# Designing a minibinder against a bacterial EVE domain-containing protein

The target is a bacterial EVE domain-containing protein.

Target sequence: MSHWLFKSEPSTWGWKDQMAKGDAGEEWDGVRNYQARNFMRQMQVGDRGFFYHSQKEKAIVGIVEVIAPAHPDSTTDDDRWECVNIKAVCPVKTPVTLAMIKADPRLAEMVLVRSSRLSVQPVEPAEWAVICDMAGVPDL

Starting binder: EEPADILAEFGLTIEEFDELYGPEDENDFFTLFSKRASPEQRRRGAREMREFIRRKLAERAAQ

Folding the sequences together gives this model.
């Protein structure tokens, strides 16, 4: 099982919007970065991810699950671009801020910390476990 | 309006656009063209993307 992180500007699409979609979930459309698209191509149904509020908030606030593998992005006719579908699983009990992550030496090599501009990125198993503990959620 | 149309205005490929990013540039303008974004947010994204490109190209020309 692989773990991921999805960045979204909460004023555009926040955790509350993702939860409102329920089990039907939503396409993670609009990605036009080759690295992020390639990561989506690696995802499998059942993979779990962090939902990250970008911009001012800069915090992990929820857990999501991949419910459809990579497929053509419905927002464009350009076949280079693909997206996955994700659904909300549960909110975190404690938001895990970027500042908290940067302060923890166990997370120093996390893609999020290394100044990646990637809105879709991998999370290593050890990093996943540490952050789940900080967030007060089970390591799934 | 599509991000590819904006890039075409400046004669840039997606690869060349990615090369404009420095280590402190974190904005992913393309996600503002998602169906999850409002029309106003898409217009803002297009404006900010053009402003970013103009600034980066001007910086390169001044080197």
């Amino acid at each position: 099982m692989s773990h991921w992180l999805f960045k979204s500007e909460p004023s555009t699409w926040g955790w509350k919007d993702q939860m409102a979609k329920g089990d039907a979930g939503e396409e993670w459309d609009g990605v036009r970065n080759y690295q992020a698209r390639n990561f989506m191509r690696q995802m499998q149904v059942g993979d779990r991810g962090f939902f990250y509020h970008s911009q001012k908030e800069k915090a992990i606030v929820g857990i999501v699950e991949v419910i459809a593998p990579a497929h053509p992005d419905s927002t464009t006719d350009d076949d280079r671009w693909e997206c996955v579908n994700i659904k909300a699983v549960c909110p975190v009990k404690t938001p895990v801020t970027l500042a908290m992550i940067k302060a923890d030496p166990r997370l120093a090599e996390m893609v999020l910390v290394r100044s990646s501009r990637l809105s879709v990125q991998p999370v290593e198993p050890a990093e996943w476990a540490v952050i789940c503990d900080m967030a007060g959620v089970p390591d799934l | 309006e599509e991000p590819a149309d904006i890039l075409a205005e400046f004669g840039l490929t997606i690869e060349e656009f990615d090369e404009l990013y420095g280590p402190e540039d974190e904005n992913d303008f393309f996600t503002l063209f998602s169906k999850r974004a409002s029309p106003e947010q898409r217009r803002r994204g297009a404006r900010e993307m053009r402003e970013f490109i103009r600034r980066k190209l001007a910086e390169r020309a001044a080197q």

Every structure and outcome here comes from computation, not from measurement.

## Round 1

Suppose someone claims that the binder mutation I14V would impair predicted recognition of the target. Is that true? No, recognition stays steady, and the starting design remains the running best. In the binder's second helix, both I14 and V14 rest against target W81, so the shorter hydrophobic side chain seems sufficient.

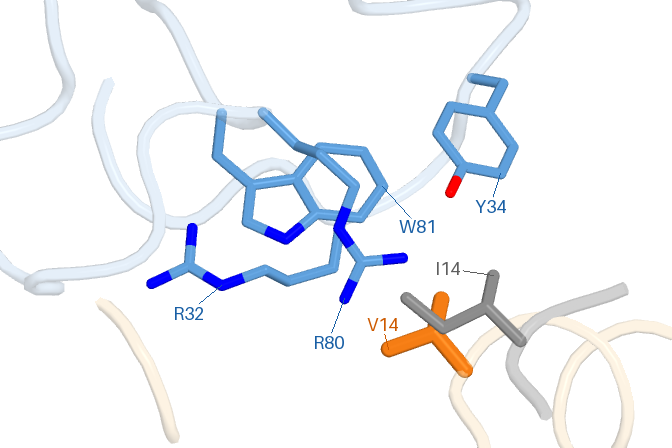
I14V near target Y34 and W81, with the old side chain gray, the new one orange and target residues blue. In every panel, a dashed line is a polar contact in that particular model; the discussion ignores those that don't recur across predictions.

## Round 2

Will S34N with K35N let the binder engage the target more strongly in the model? No, less strongly, and the pair is dropped. In the binder's long loop, S34 touches target D29, while K35 forms a salt bridge with target E27, bonds to D29 through the backbone and lies against T75. The variant has no reliable pose. Losing a positive charge beside acidic residues is a plausible cause, though neither mutation is tested alone.

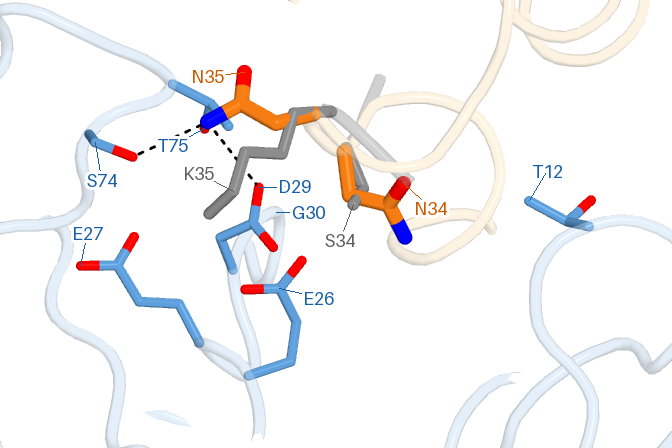
S34N and K35N with target E27, D29 and T75.

## Round 3

Does the E16D and N27Q variant weaken or strengthen the predicted association? It does neither, and is not kept. Binder position 16, in the second helix, has no lasting target contact with either acid. In the loop, the longer Q27 reaches a hydrogen bond with target Q55 that N27 lacks, with no evident benefit.

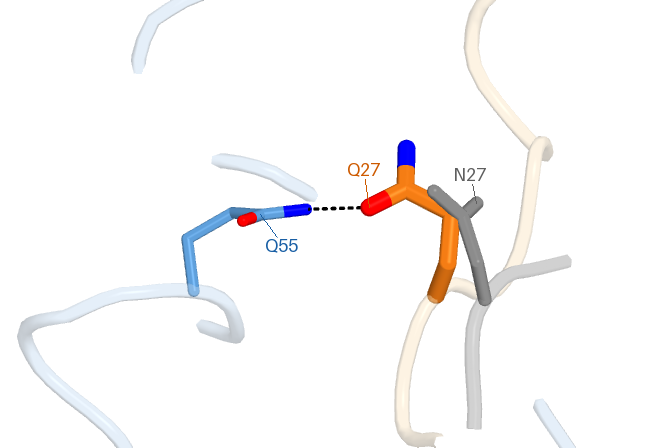
N27Q with target Q55.

## Round 4

Up, down or flat: how does R36A with Q41Y affect predicted binding? Down, so both are discarded. Binder loop residue R36 lies against target W13, E26 and W28, and holds D29 by a salt bridge and a hydrogen bond to its backbone. Binder Q41, in the third helix, bonds to the backbone of target S11. The variant cannot be placed with confidence, and either stripping the arginine or crowding in a tyrosine could be responsible.

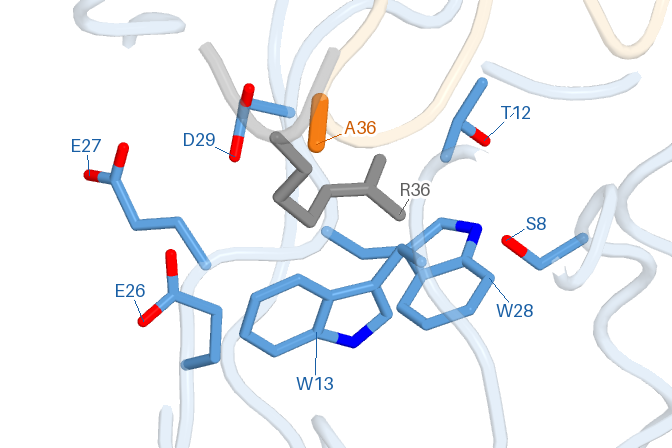
R36A with target W13, E26, W28 and D29.

## Round 5

Is it true that E2Y, I14V and R36I together would impair predicted recognition? It is, and none is kept. Binder E2, near the chain's start, only grazes target R32 and T75, and I14V is harmless alone. Again no dependable pose emerges. Isoleucine cannot replace the salt bridge from binder R36 to target D29, which makes it a suspect, although E2Y may contribute.

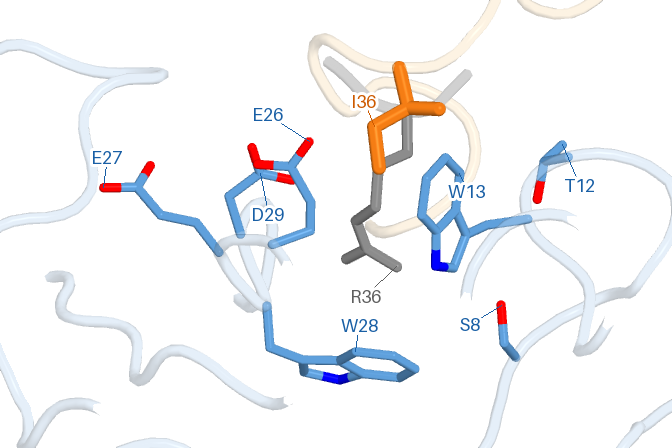
R36I with target W13, E26, W28 and D29.

## Round 6

Will Y21F with P23T give stronger modelled engagement? No, it is about as strong, and the starting design stays. Binder loop residue Y21 leans on target R117, whereas F21 makes no steady contact. Position 23 makes none as proline or threonine. Binder P3 and F30 pick up contacts with target R32 and V31, respectively, perhaps offsetting the loss.

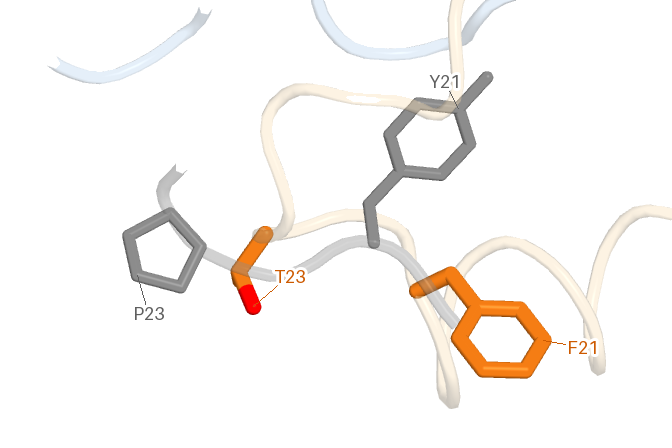
Y21F and P23T, with the old binder laid onto the new pose and no target residue close enough to draw.

## Round 7

Does D28N with R36K weaken or strengthen the computed association? It strengthens it, and this becomes the running best. In the binder loop, N28 touches target S119 where D28 makes a hydrogen bond. K36 keeps the salt bridge to target D29 and the packing on W13 and E26, but leaves W28 and moves its hydrogen bond from the backbone of D29 to that of E27.

Unlike alanine or isoleucine, lysine preserves the positive charge this acidic patch appears to want. Which mutation supplies the gain is unresolved.

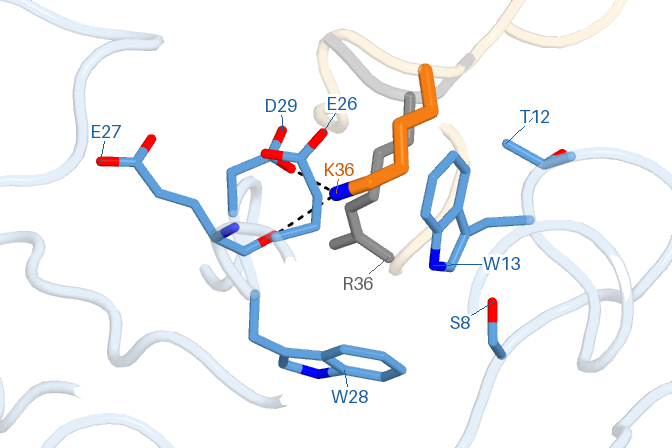
R36K with target W13, E26, E27 and D29.

## Round 8

With P3L and I14V, does predicted binding go up, go down or stay flat? It goes up, and both are carried forward. In the binder's first helix, L3 replaces proline against target R32, while V14 keeps the isoleucine's current contacts with target Y34 and W81. Binder E2 gains a hydrogen bond to target T76. Leucine may fit better along the arginine's hydrocarbon stem, but P3L is never tested alone.

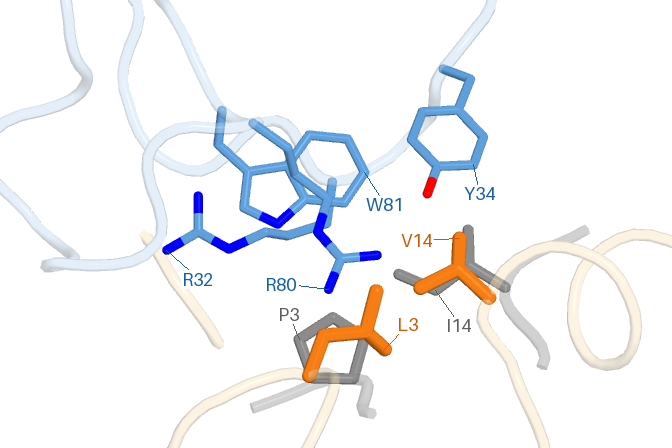
P3L and I14V with target R32, Y34 and W81.

## Round 9

F30D with T31A would impair predicted recognition: true or not? Not true; recognition improves, giving a new running best. Binder F30 by now only brushes the target, whereas D30 settles against target G30 and V31 and hydrogen-bonds to S119. Binder A31 retains the threonine's packing on target E9 and T12. A small polar residue may suit this stretch of loop better than a ring, though the gain belongs to the pair.

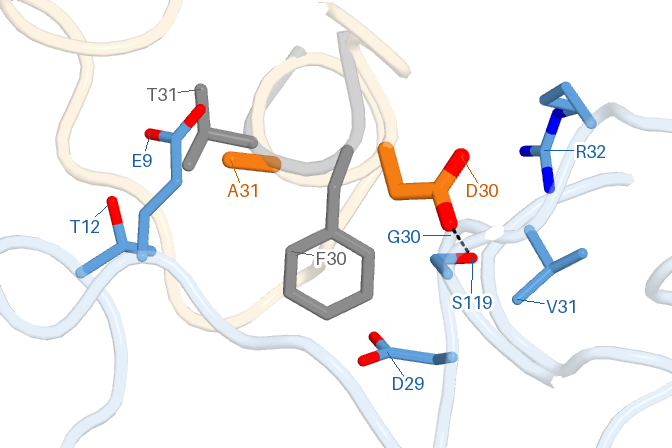
F30D and T31A with target E9, T12, G30, V31 and S119.

## Round 10

Will D18E let the binder engage more strongly in the prediction? Yes, more strongly, and it joins the running best. In the second helix, binder D18 forms a salt bridge with target R117. E18 instead lies against target Y34 and bonds to its backbone, while binder E15 gains a hydrogen bond to the same tyrosine. The longer reach probably enables this arrangement, which comes out ahead despite the lost salt bridge.

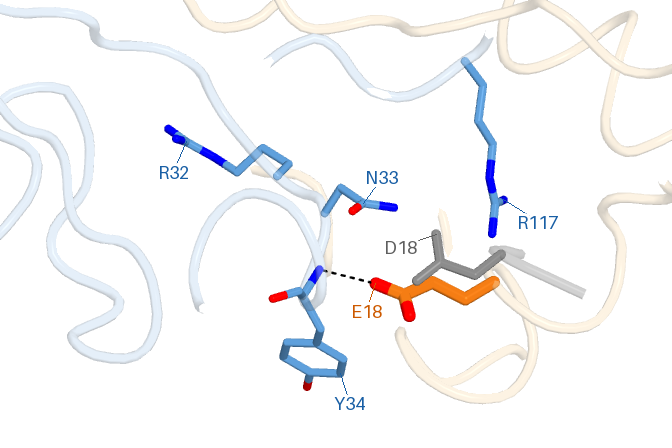
D18E with target Y34 and R117.

## Round 11

Does A4S weaken or strengthen the modelled association? Neither, so alanine stays. This position in the binder's first helix has no persistent target contact before or after, so the added hydroxyl appears to find no partner there.

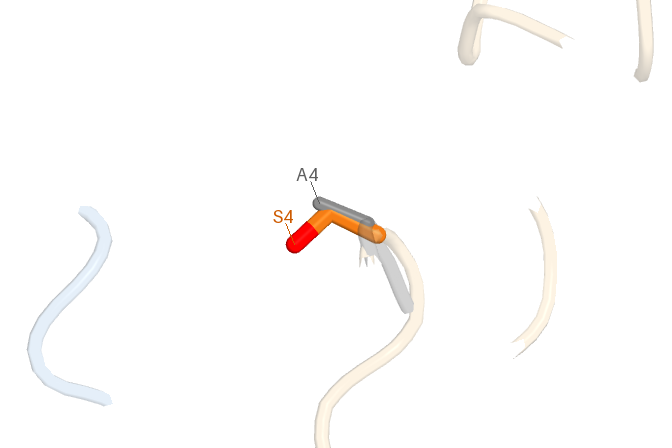
A4S, with no target residue near enough to show.

## Round 12

Up, down or flat: what do E18D and Y21F do to predicted binding? Flat, and the running best holds. Binder D18 gives up target Y34 for a hydrogen bond to N33 and a salt bridge with R117. Binder F21 packs on R117 as the tyrosine does. New contacts elsewhere, including a salt bridge from binder E2 to target R32, may compensate, so the advantage of E18 seems to depend on context.

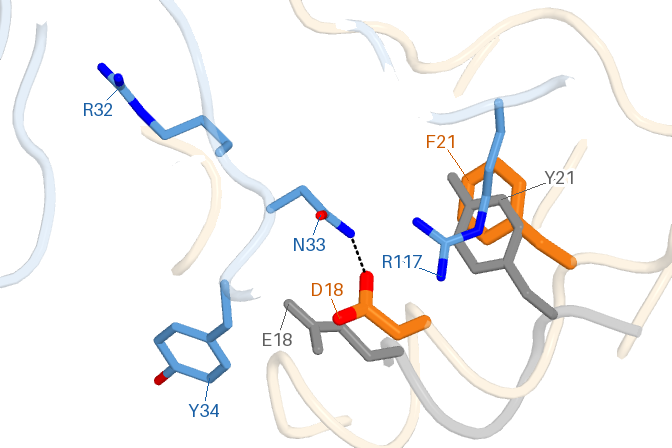
E18D and Y21F with target N33, Y34 and R117.

## Round 13

Would it be true to say that E2A with E15V impairs predicted recognition? Yes, and the pair is set aside. Binder A2 loses the glutamate's hydrogen bond to target T76. Binder V15 still touches target Y34 but cannot hydrogen-bond through its side chain. Either lost polar contact could explain the decline.

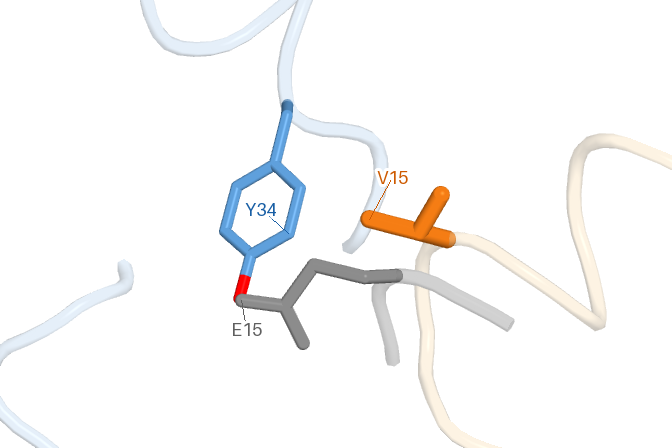
E15V with target Y34.

## Round 14

Will E48L make the computed engagement stronger? No, it stays about the same, and the mutation is not kept. Neither side chain at this position in the binder's third helix holds a target contact. Binder N28 gains a hydrogen bond to the backbone of target R117, to no clear effect.

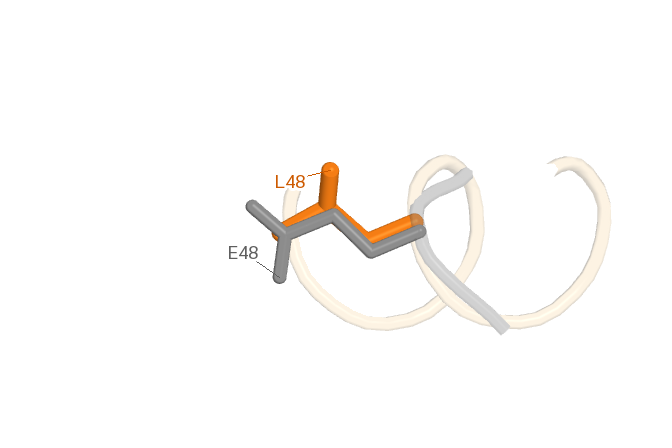
E48L, with no target residue within drawing range.

## Round 15

Does D25Y with N27V weaken or strengthen the predicted association? It weakens it, so neither is retained. Binder loop residue D25 only skims target S116 and R117, whereas Y25 packs on R117 and makes a backbone hydrogen bond to S116. Binder position 27 scarcely reaches R117 either way. These added contacts do not explain the decline.

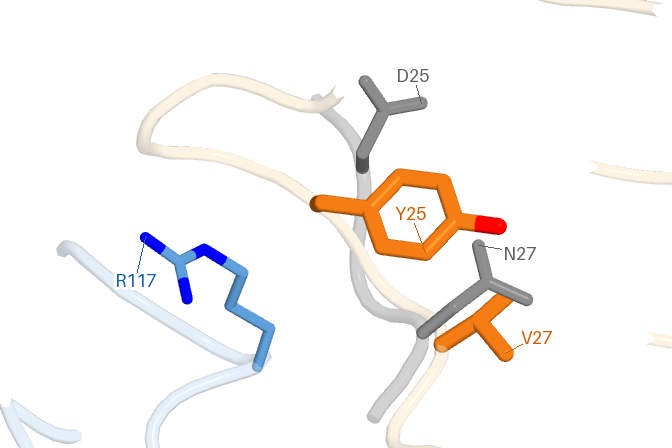
D25Y and N27V with target R117.

## Round 16

Does F33Q send predicted binding up, down or neither? Down, by a large margin, and phenylalanine stays. Binder loop residue F33 lies against target G30 and R32 and makes a backbone hydrogen bond to T75. Q33 still touches R32 and bonds to the backbone of G30, but the T75 link disappears, as do the contacts from binder E18 to target Y34. The ring probably provides a broad packing surface that seats the loop, which a flexible amide cannot match.

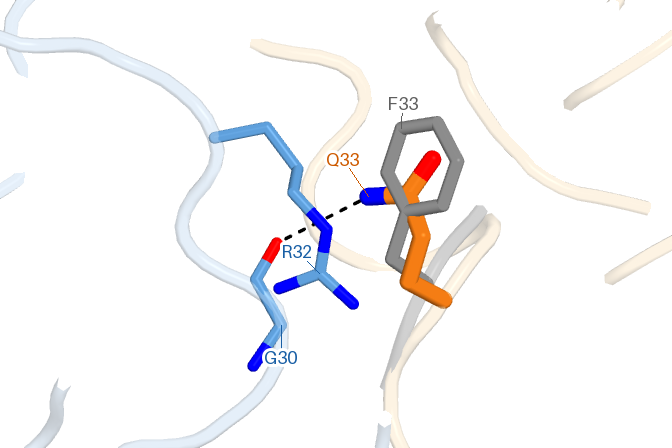
F33Q with target G30 and R32.

## Round 17

Consider the claim that E2R with E26D would impair predicted recognition. Does it hold? It does, and the running best is unchanged. Binder R2 loses the hydrogen bond to target T76 and only grazes D77, while binder loop position 26 touches target S116 with either acid. A positive charge near target R32 may be unwelcome, but the shorter D26 could also matter.

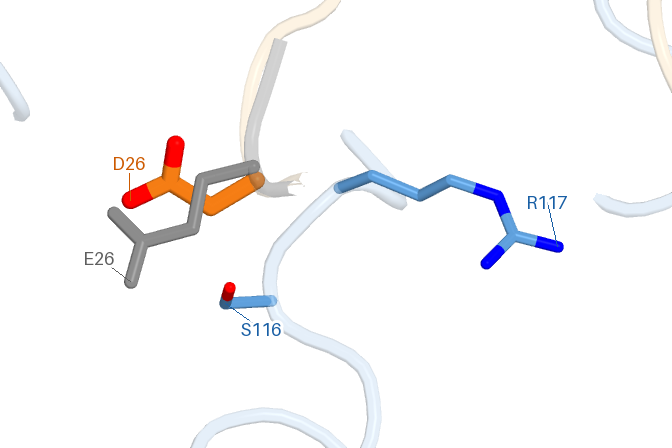
E26D with target S116 and R117.

## Round 18

Will E19A, G22S and M49L together give stronger predicted engagement? Yes, and all are carried forward. These binder positions, in the second helix, the loop and the third helix respectively, have no steady target contact before or after. Binder E2 gains packing and a salt bridge with target R32, though it also nears the like-charged D78. The benefit may come indirectly through the binder's shape, and cannot be assigned to one mutation.

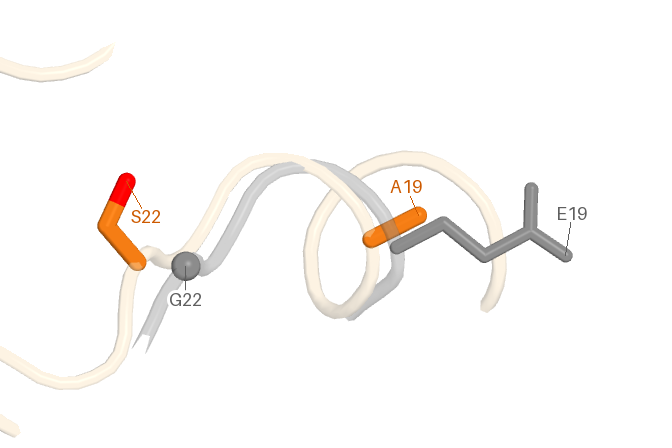
E19A and G22S, with no target residue close enough to appear.

## Round 19

Does A4S with L32I weaken or strengthen the modelled association? It does neither, and is left out. Binder position 4 only brushes target D78 as alanine or serine, and binder loop position 32 makes no lasting contact with either hydrophobic side chain.

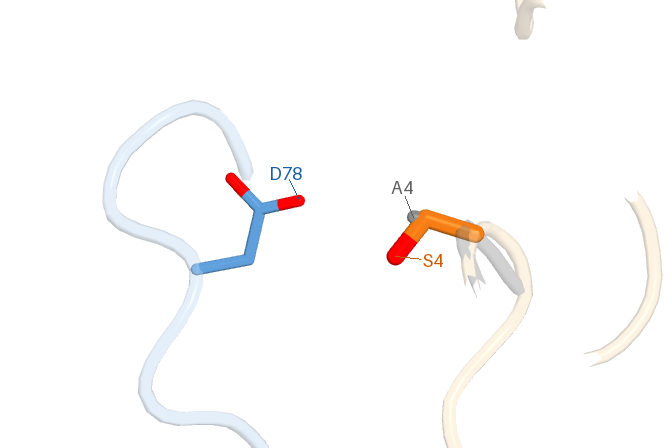
A4S with target D78.

## The overall best

The design from round 18 is the overall best, with a confidently modelled interface and far better predicted binding than the start. It carries P3L, I14V, D18E, E19A, G22S, D28N, F30D, T31A, R36K and M49L.

Final binder: EELADILAEFGLTVEEFEALYSPEDENNFDALFSKKASPEQRRRGARELREFIRRKLAERAAQ

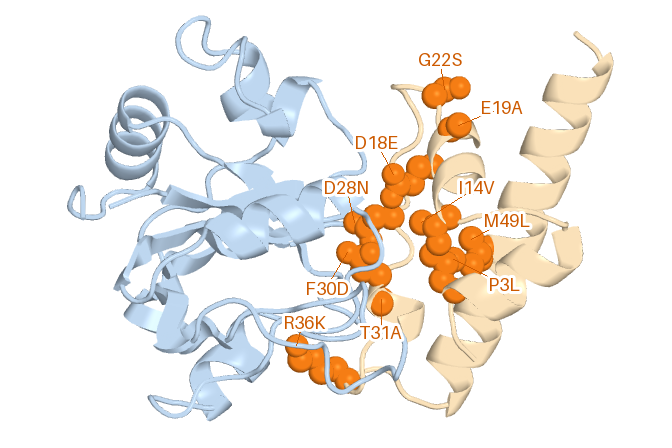
The final complex, with the target pale blue, the binder pale orange and the side chains that differ from the start as orange spheres.

## What this target wants

The predictions favor a binder loop that lies along target residues 26 to 32. The clearest preference is for phenylalanine at binder position 33, against target G30 and R32. Lysines at binder positions 35 and 36 meet the target's acidic E26, E27 and D29. Nearby, the favored design has binder N28 by target R117, D30 bonded to target S119, a small A31 against target E9 and T12, and Q41 bonded to the backbone of target S11.

On the helical side, the predictions favor valine or isoleucine at binder position 14 against target Y34 and W81, and glutamates at 15 and 18 bonded to Y34, although aspartate at 18 can serve in some contexts. Binder E2 and L3 both meet target R32.

The change most clearly to avoid is trading the binder's F33 ring for glutamine. Removing the positive charge at binder position 35 or 36, or replacing the glutamate at 2 or 15, also looks risky, though that evidence comes from combined mutations. An extra contact alone does not guarantee better predicted binding.